A binder for this site on a DUF4160 domain-containing protein faces a mixed chemical problem. Helices and loops set greasy side chains among arginines, lysines and acidic residues, so covering the hydrophobic surface also means accommodating the charges beside it.

The target sequence: MPTIRGFEKKKGFRFFFTSHDRGEEPHIHAEGSGGIMKVLLKDLSVEYSRGLTYSEERKILEIVERNRGFFIEEWRKFFKEK

The starting antibody Fv: VH: QVQLLESGAELARPGASVKLSCKASGYTFIFQPFQWVRQRPGQGLEWIGAIQPIIGKTRYSQKFKGKATLTADTSSSTASMQLSSLASEDSAVYYCARGTHLSAYWGQGTSVTVSS VL: DIQMTQSPSSLSASLGGKVTITCKANQDIRKWVAWYQHKPGKGPRLLIYYSDLLESGISSRFSGSGSGRDYSFSISNLEPEDAATYYCLQNKGSPLTFGGGTKLEIK

Here is the predicted structure of the unmutated complex.
Amino acid sequence: MPTIRGFEKKKGFRFFFTSHDRGEEPHIHAEGSGGIMKVLLKDLSVEYSRGLTYSEERKILEIVERNRGFFIEEWRKFFKEK
Amino acid sequence: QVQLLESGAELARPGASVKLSCKASGYTFIFQPFQWVRQRPGQGLEWIGAIQPIIGKTRYSQKFKGKATLTADTSSSTASMQLSSLASEDSAVYYCARGTHLSAYWGQGTSVTVSS
Amino acid sequence: DIQMTQSPSSLSASLGGKVTITCKANQDIRKWVAWYQHKPGKGPRLLIYYSDLLESGISSRFSGSGSGRDYSFSISNLEPEDAATYYCLQNKGSPLTFGGGTKLEIK
């Protein structure tokens, strides 16, 4: 079972990354309303988006943008990228 | 594979306008903002502005407000910059780039030459 | 506006050596700095982002460090292909601003 690092919900979306993400480009998963999105923290590139409306995708990207530095530092702590 | 293909070189007279384009491929266009940067001969890189197609927002360096106008056409996956009231100091190479914070993906550059 | 003071403006170094380039911001930019390589006729190439994160596919010979207002970029084990102009970029706030650039020559 992968270990999950989850964050407090923001605007009804759950943000997280897992131990399976080790070695990948820093990114964040976001889920809500039965859908999920993977966003690279480098430039907010969307690797995939499934089951989310356009409005939900926009809201997620705005939240990730405001929290990019925080998510990058948490990624570093979780994987102890050194 | 991600590609940004810029339009061809422009030769213009002072006072004219030109429209530069940047056609994107290899990814979903609306998820990526576009940035524009220029380099005048013998000078460093200058940031011009950005457009975020998914939220429709534009931002400009103060120097380029009124000079540059950024647009995006999602049906053709093309970002464009119009430069107006051209002067000799606008002669430069103009680059488009992908990403909110400037990423690895840049166009090849478009030369604009303004001469009388 | 955030100003980036990059130094030196030029430098010359030997193959196999190491160089370090610095950028100082006029305010705390909280690691929102990237480093670019630029060669004539090509678009700029991202090397380092968020002060010290290596871009995918970039050699670990390139490295970055710093926080607050003071940032450094280094190239180790210099190769002929490293001859280029290098720029820092702050992307903490609008407008985005580049440092003045550092022209690196390999002798």

H: and L: mark the binder's heavy and light chains, each numbered sequentially, and unprefixed residues belong to the target. All structures and binding outcomes here were computed, with no experiment behind them.

## Variant 1: L:Tyr50

Swapping L:Tyr50 to Val impaired predicted binding. In CDR-L2, the tyrosine had rested against Ile72 and Glu73 and hydrogen-bonded to the glutamate. Valine has neither that reach nor a hydroxyl, a plausible cause, though the variant could not be placed reliably on the target.

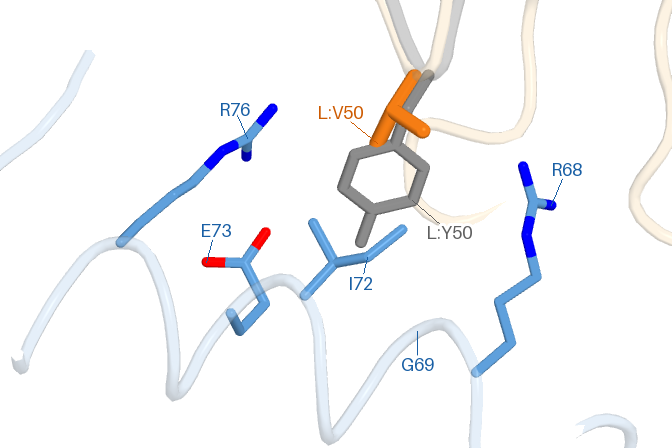
L:Tyr50 to Val near Ile72 and Glu73, with the old side chain gray, the new one orange and target residues blue. The close-ups each come from a single predicted structure, whose polar contacts are dashed; the text counts only contacts that most of the models share.

## Variant 2: H:Phe31

H:Phe31 to Ser appeared detrimental to modelled binding. This CDR-H1 ring had lain against Val46 and Glu57. The variant's position was uncertain, but a small polar serine probably could not cover the same surface.

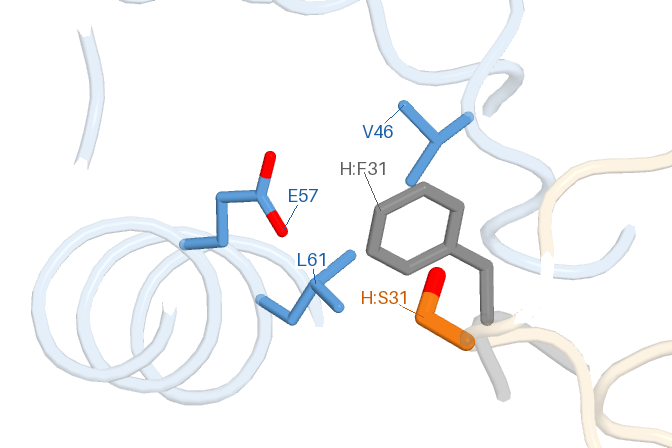
H:Phe31 to Ser beside Val46, Glu57 and Leu61.

## Variant 3: CDR-H1 and CDR-H3

H:Ile30 to Leu, H:Arg98 to Tyr and H:Ser103 to Arg gave a binder predicted to grip less firmly. The isoleucine had contacted Tyr54, the arginine had hydrogen-bonded to Ser45, and the serine had no steady partner. Without a dependable model of the complex, no single swap could be blamed.

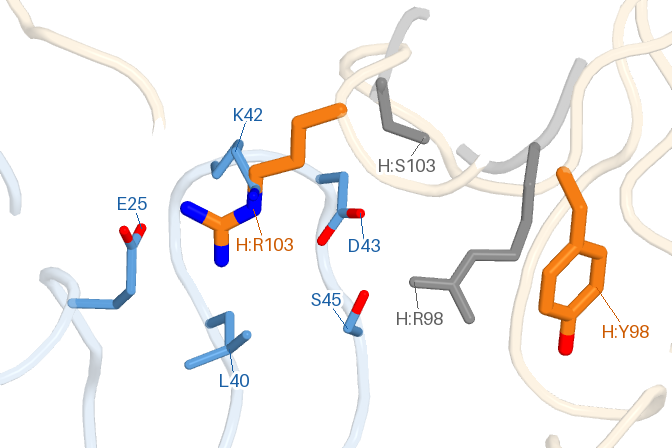
H:Arg98 to Tyr and H:Ser103 to Arg, overlaid on the earlier pose near Lys42, Asp43 and Ser45.

## Variant 4: H:Ile55

The computed effect of H:Ile55 to Leu was strongly favorable, making this the best design so far. Isoleucine in CDR-H2 had packed against Arg58, whereas leucine also reached Glu62. Branching farther from the backbone may have let it fit along the carbon stems of these charged helix residues. Elsewhere, H:Phe29 gained contact with Met37, Val46 and Glu57.

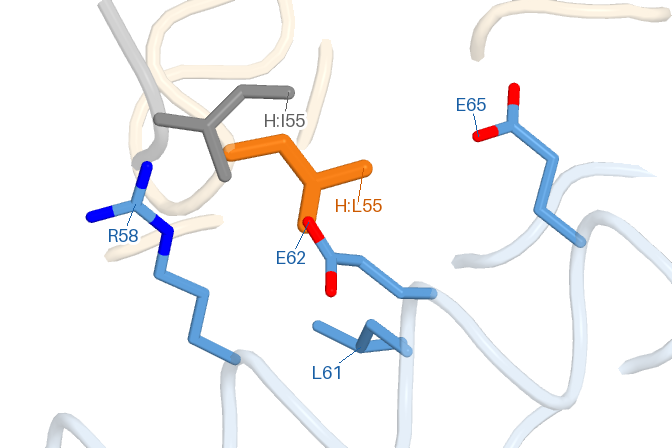
H:Ile55 to Leu beside Arg58, Leu61 and Glu62.

## Variant 5: Three CDRs

With H:Leu55 to Asp, H:Gly99 to Arg and L:Leu53 to Asp, the predicted verdict was strongly detrimental. The glycine had only grazed Asp43, and L:Leu53 had brushed Pro26, Ile72 and Arg76. No trustworthy pose emerged. Replacing H:Leu55 with an acid near Glu62 was one possible cause among the three new charges.

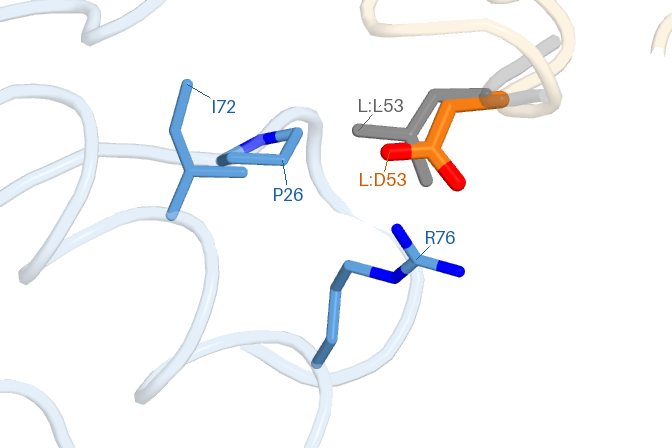
L:Leu53 to Asp, overlaid on the earlier pose near Pro26, Ile72 and Arg76.

## Variant 6: H:Gly99 and two tyrosines

H:Gly99 to Val, L:Tyr49 to Ser and L:Tyr50 to Gly severely impaired predicted binding. Framework residue L:Tyr49 had leaned on Lys42, while L:Tyr50 had covered Ile72, Glu73 and Arg76. The binding arrangement became uncertain. Losing both rings fit the result of variant 1, although added bulk near Asp43 might also have mattered.

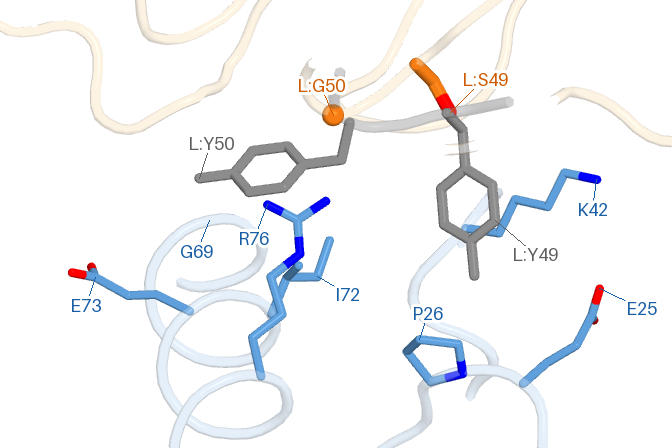
L:Tyr49 to Ser and L:Tyr50 to Gly near Lys42, Ile72, Glu73 and Arg76.

## Variant 7: L:Asn91

L:Asn91 to Tyr appeared harmful to modelled binding. This CDR-L3 asparagine had just skimmed Arg68, and tyrosine added only a glancing contact with Lys42. Meanwhile, H:His101 lost its packing against Leu44 and its hydrogen bond to Glu65, suggesting that the larger ring disturbed CDR-H3.

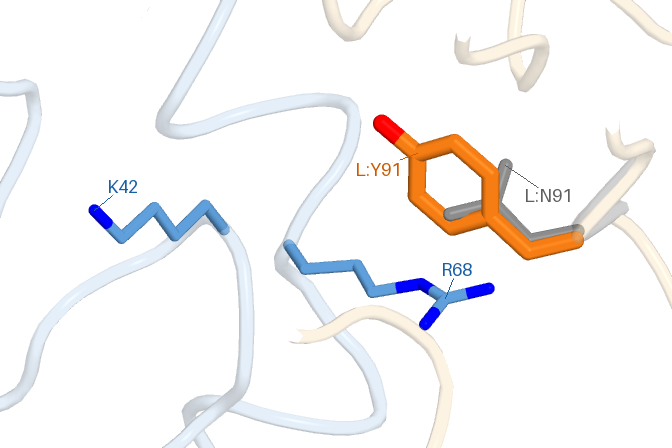
L:Asn91 to Tyr near Lys42 and Arg68.

## Variant 8: H:Thr100

H:Thr100 to Tyr yielded a binder expected to hold about as firmly as the best design so far, and was not kept. Both CDR-H3 residues made a backbone-to-backbone hydrogen bond with Asp43, which needs no particular side chain. The ring added no packing, while H:Ile54 lost a hydrogen bond to Tyr54 and H:Arg59 its salt bridge with Glu65.

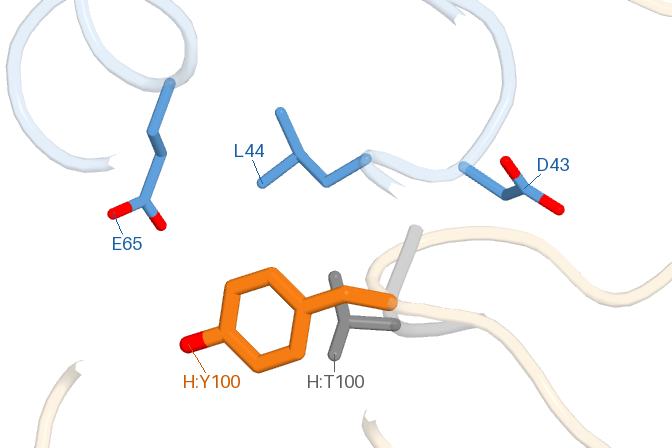
H:Thr100 to Tyr beside Asp43, Leu44 and Glu65.

## Variant 9: Three heavy-chain loops

H:Gln32 to His, H:Gly56 to Asp and H:Thr100 to Tyr had a favorable computed effect, and all were carried forward. Histidine kept glutamine's contact with Ser45 and hydrogen bond to the Val46 backbone, and added packing against Val46. This time the tyrosine nestled against Asp43, Leu44, Glu65 and Arg68, hydrogen-bonding to Glu65. Position H:56 had no steady contact before or after.

H:Phe31 also took over from H:Phe29 at Met37 and Val46. Since tyrosine alone had been neutral, the gain probably required at least one of its companions.

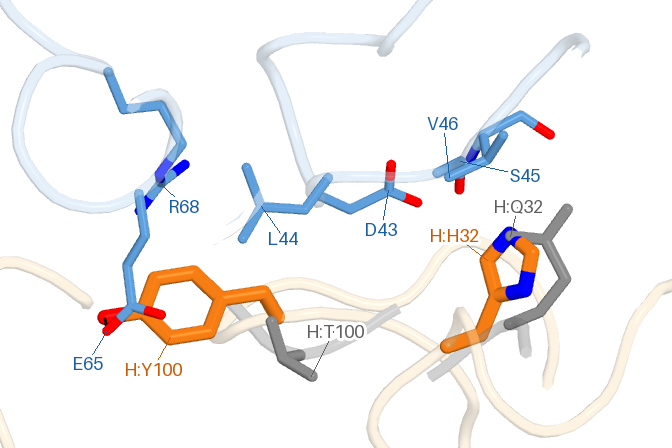
H:Gln32 to His and H:Thr100 to Tyr near Asp43, Leu44, Ser45, Val46, Glu65 and Arg68.

## Variant 10: CDR-H2 and CDR-L2

For H:Arg59 to His, L:Asp52 to Ser and L:Leu53 to Val, the predicted verdict was a large loss. The salt bridges from H:Arg59 to Glu65 and from L:Asp52 to Arg76 both vanished, while position L:53 remained marginal. Losing those charge pairs together was a likely cause, and a new hydrogen bond from L:Tyr49 to Glu25 did not compensate.

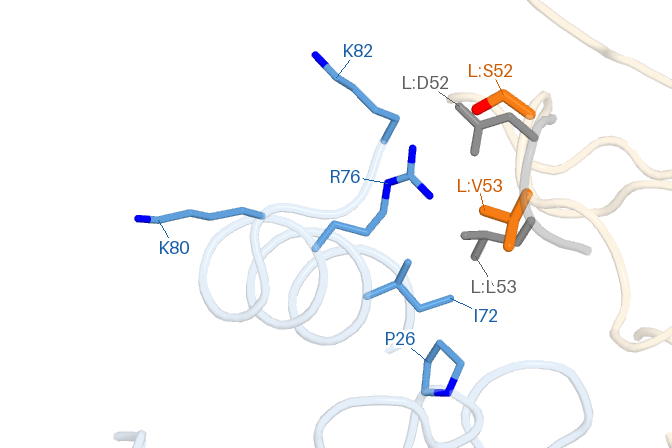
L:Asp52 to Ser and L:Leu53 to Val near Pro26, Ile72, Arg76 and Lys82.

## Variant 11: H:Ile30

Changing H:Ile30 to Tyr weakened predicted binding. Either side chain packed against Tyr54, so the ring found no new partner. H:Phe31 lost Met37 and Glu57, and H:Ile54 lost its hydrogen bond to Tyr54. With other contacts gained, including H:Leu55 against Leu61, the net cost was not clearly explained.

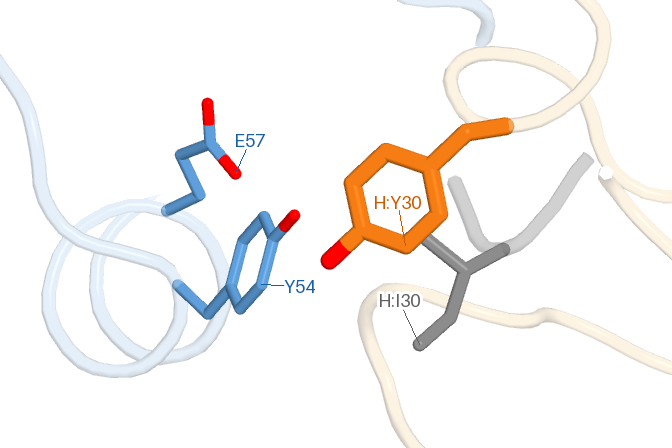
H:Ile30 to Tyr beside Tyr54 and Glu57.

## Variant 12: L:Asn91 in a new background

L:Asn91 to Tyr appeared highly detrimental to modelled binding. Asparagine had no steady target contact here, and tyrosine merely grazed Arg68. H:Tyr100 lost its packing against Asp43 and Arg68, and H:Phe31 left Met37. As in variant 7, the damage seemed indirect and involved CDR-H3.

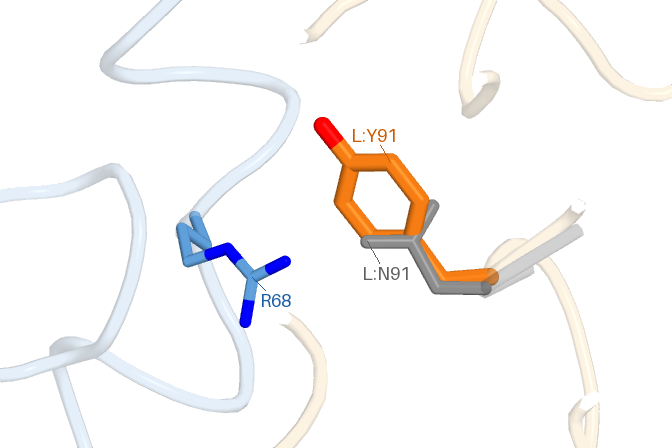
L:Asn91 to Tyr near Arg68.

## Variant 13: H:Arg59, H:Leu102 and L:Tyr50

H:Arg59 to Pro, H:Leu102 to Tyr and L:Tyr50 to Pro produced a binder predicted to grip far less firmly. The original residues had paired with Glu65, packed against Lys42, and covered Ile72 and Glu73, respectively. No convincing pose was found. The prolines removed useful side chains and may also have distorted the backbone.

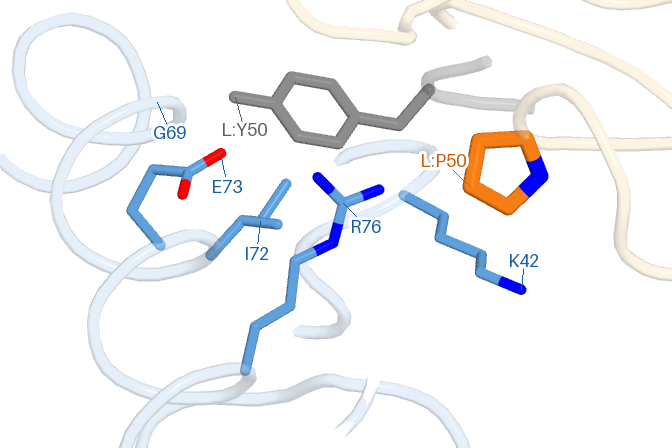
L:Tyr50 to Pro near Ile72, Glu73 and Arg76.

## Variant 14: CDR-H2 and CDR-H3

H:Ile54 to Leu, H:Tyr100 to Ile and H:Leu102 to Ser were computed to favor binding, giving a new best design so far. Leucine preserved the packing against Tyr54, Glu57, Arg58 and Leu61, and the backbone hydrogen bonds to Tyr54 and Arg58. H:Ile100 gave up most of tyrosine's contacts but retained Leu44 and the Asp43 backbone bond. H:Ser102 stayed against Lys42 and added a backbone-to-backbone hydrogen bond.

H:Phe31 gained a similar bond with Val46, although H:His32 lost its own bond there and H:Arg98 released Ser45. Smaller CDR-H3 side chains perhaps let the backbones meet more closely, but no swap was tested alone.

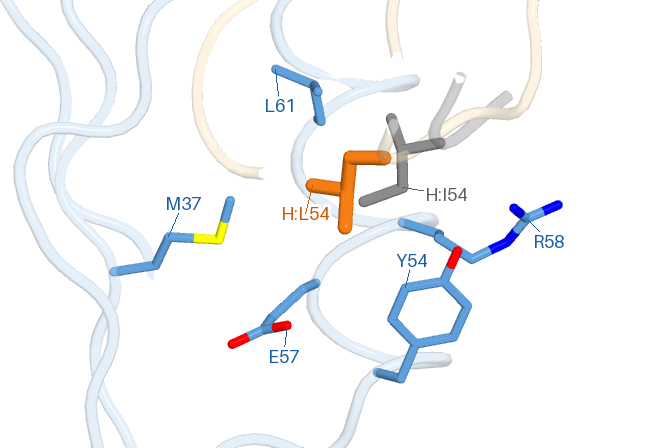
H:Ile54 to Leu among Tyr54, Glu57, Arg58 and Leu61.

## Variant 15: H:Phe31, H:Ser102 and L:Asn91

H:Phe31 to His, H:Ser102 to Gly and L:Asn91 to Tyr drew a strongly unfavorable prediction. Histidine stayed on Val46 but traded packing against Ser49 and Glu57 for a hydrogen bond to Glu57. Glycine lost the Lys42 backbone bond, and H:Leu54 parted from Tyr54. L:Tyr91 again made only faint contacts, and its earlier results made it a suspect.

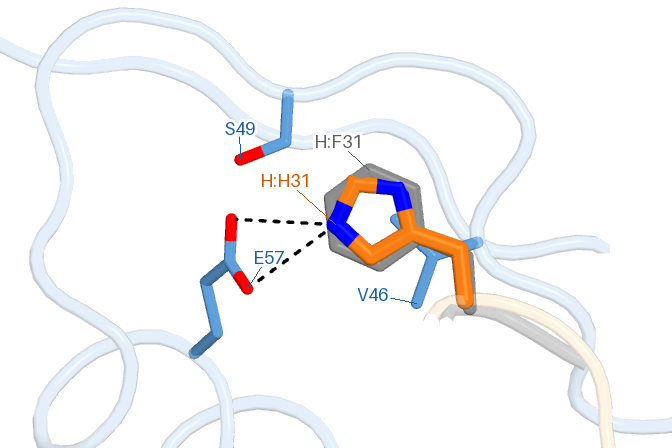
H:Phe31 to His beside Val46, Ser49 and Glu57.

## Variant 16: H:Phe31, H:Ile100 and L:Asp52

H:Phe31 to His, H:Ile100 to Tyr and L:Asp52 to Asn had no net effect on predicted binding and were not kept. Histidine lost Ser49 but packed against Val46 and Glu57 and hydrogen-bonded to the latter. Tyrosine kept the Asp43 backbone bond without covering Leu44, and asparagine replaced the Arg76 salt bridge with a hydrogen bond. These replacements seemed tolerable together, so histidine alone probably did not explain the previous loss.

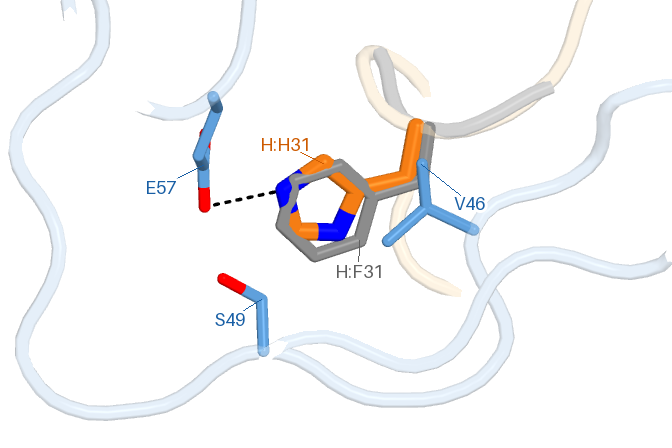
H:Phe31 to His near Val46, Ser49 and Glu57.

## What the target wants

The best design overall was variant 14, with a confidently modelled interface and far better predicted binding than the start. It carried H:His32, H:Leu54, H:Leu55, H:Asp56, H:Ile100 and H:Ser102, with the light chain unchanged.

Its sequence: VH: QVQLLESGAELARPGASVKLSCKASGYTFIFHPFQWVRQRPGQGLEWIGAIQPLLDKTRYSQKFKGKATLTADTSSSTASMQLSSLASEDSAVYYCARGIHSSAYWGQGTSVTVSS VL: DIQMTQSPSSLSASLGGKVTITCKANQDIRKWVAWYQHKPGKGPRLLIYYSDLLESGISSRFSGSGSGRDYSFSISNLEPEDAATYYCLQNKGSPLTFGGGTKLEIK

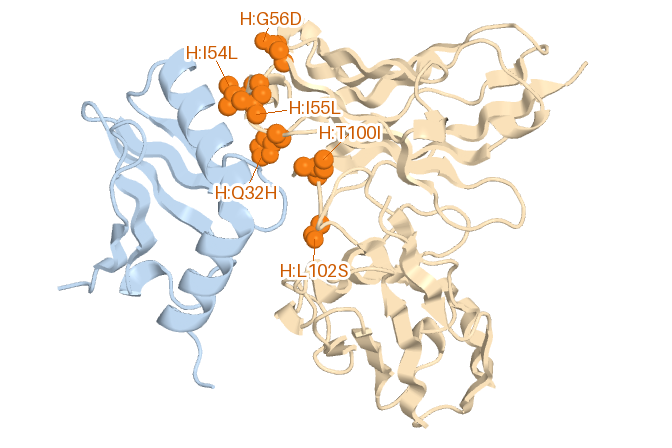
The final complex, with the target pale blue, the binder pale orange and side chains that differ from the start as orange spheres.

The predictions favor aliphatic side chains at H:54 and H:55 along the helix from Tyr54 to Glu62, with leucine at H:55 the clearest single gain. They favor a ring at H:31 against Val46 and Glu57, and backbone hydrogen bonds from H:31, H:100 and H:102 to the loop from Lys42 to Val46. The side chain at H:100 can vary.

Around the light chain, the models favor aromatic cover, with L:Tyr50 and L:Trp32 over Ile72 and L:Tyr49 against Lys42. They also keep complementary partners for the target's charges: H:Lys57 and H:Arg59 for Glu65, L:Glu55 for Lys42, and an acid or perhaps an amide at L:52 for Arg76. They argue against stripping the rings at H:31 or L:50, putting tyrosine at H:30 or L:91, and removing several charge pairs at once.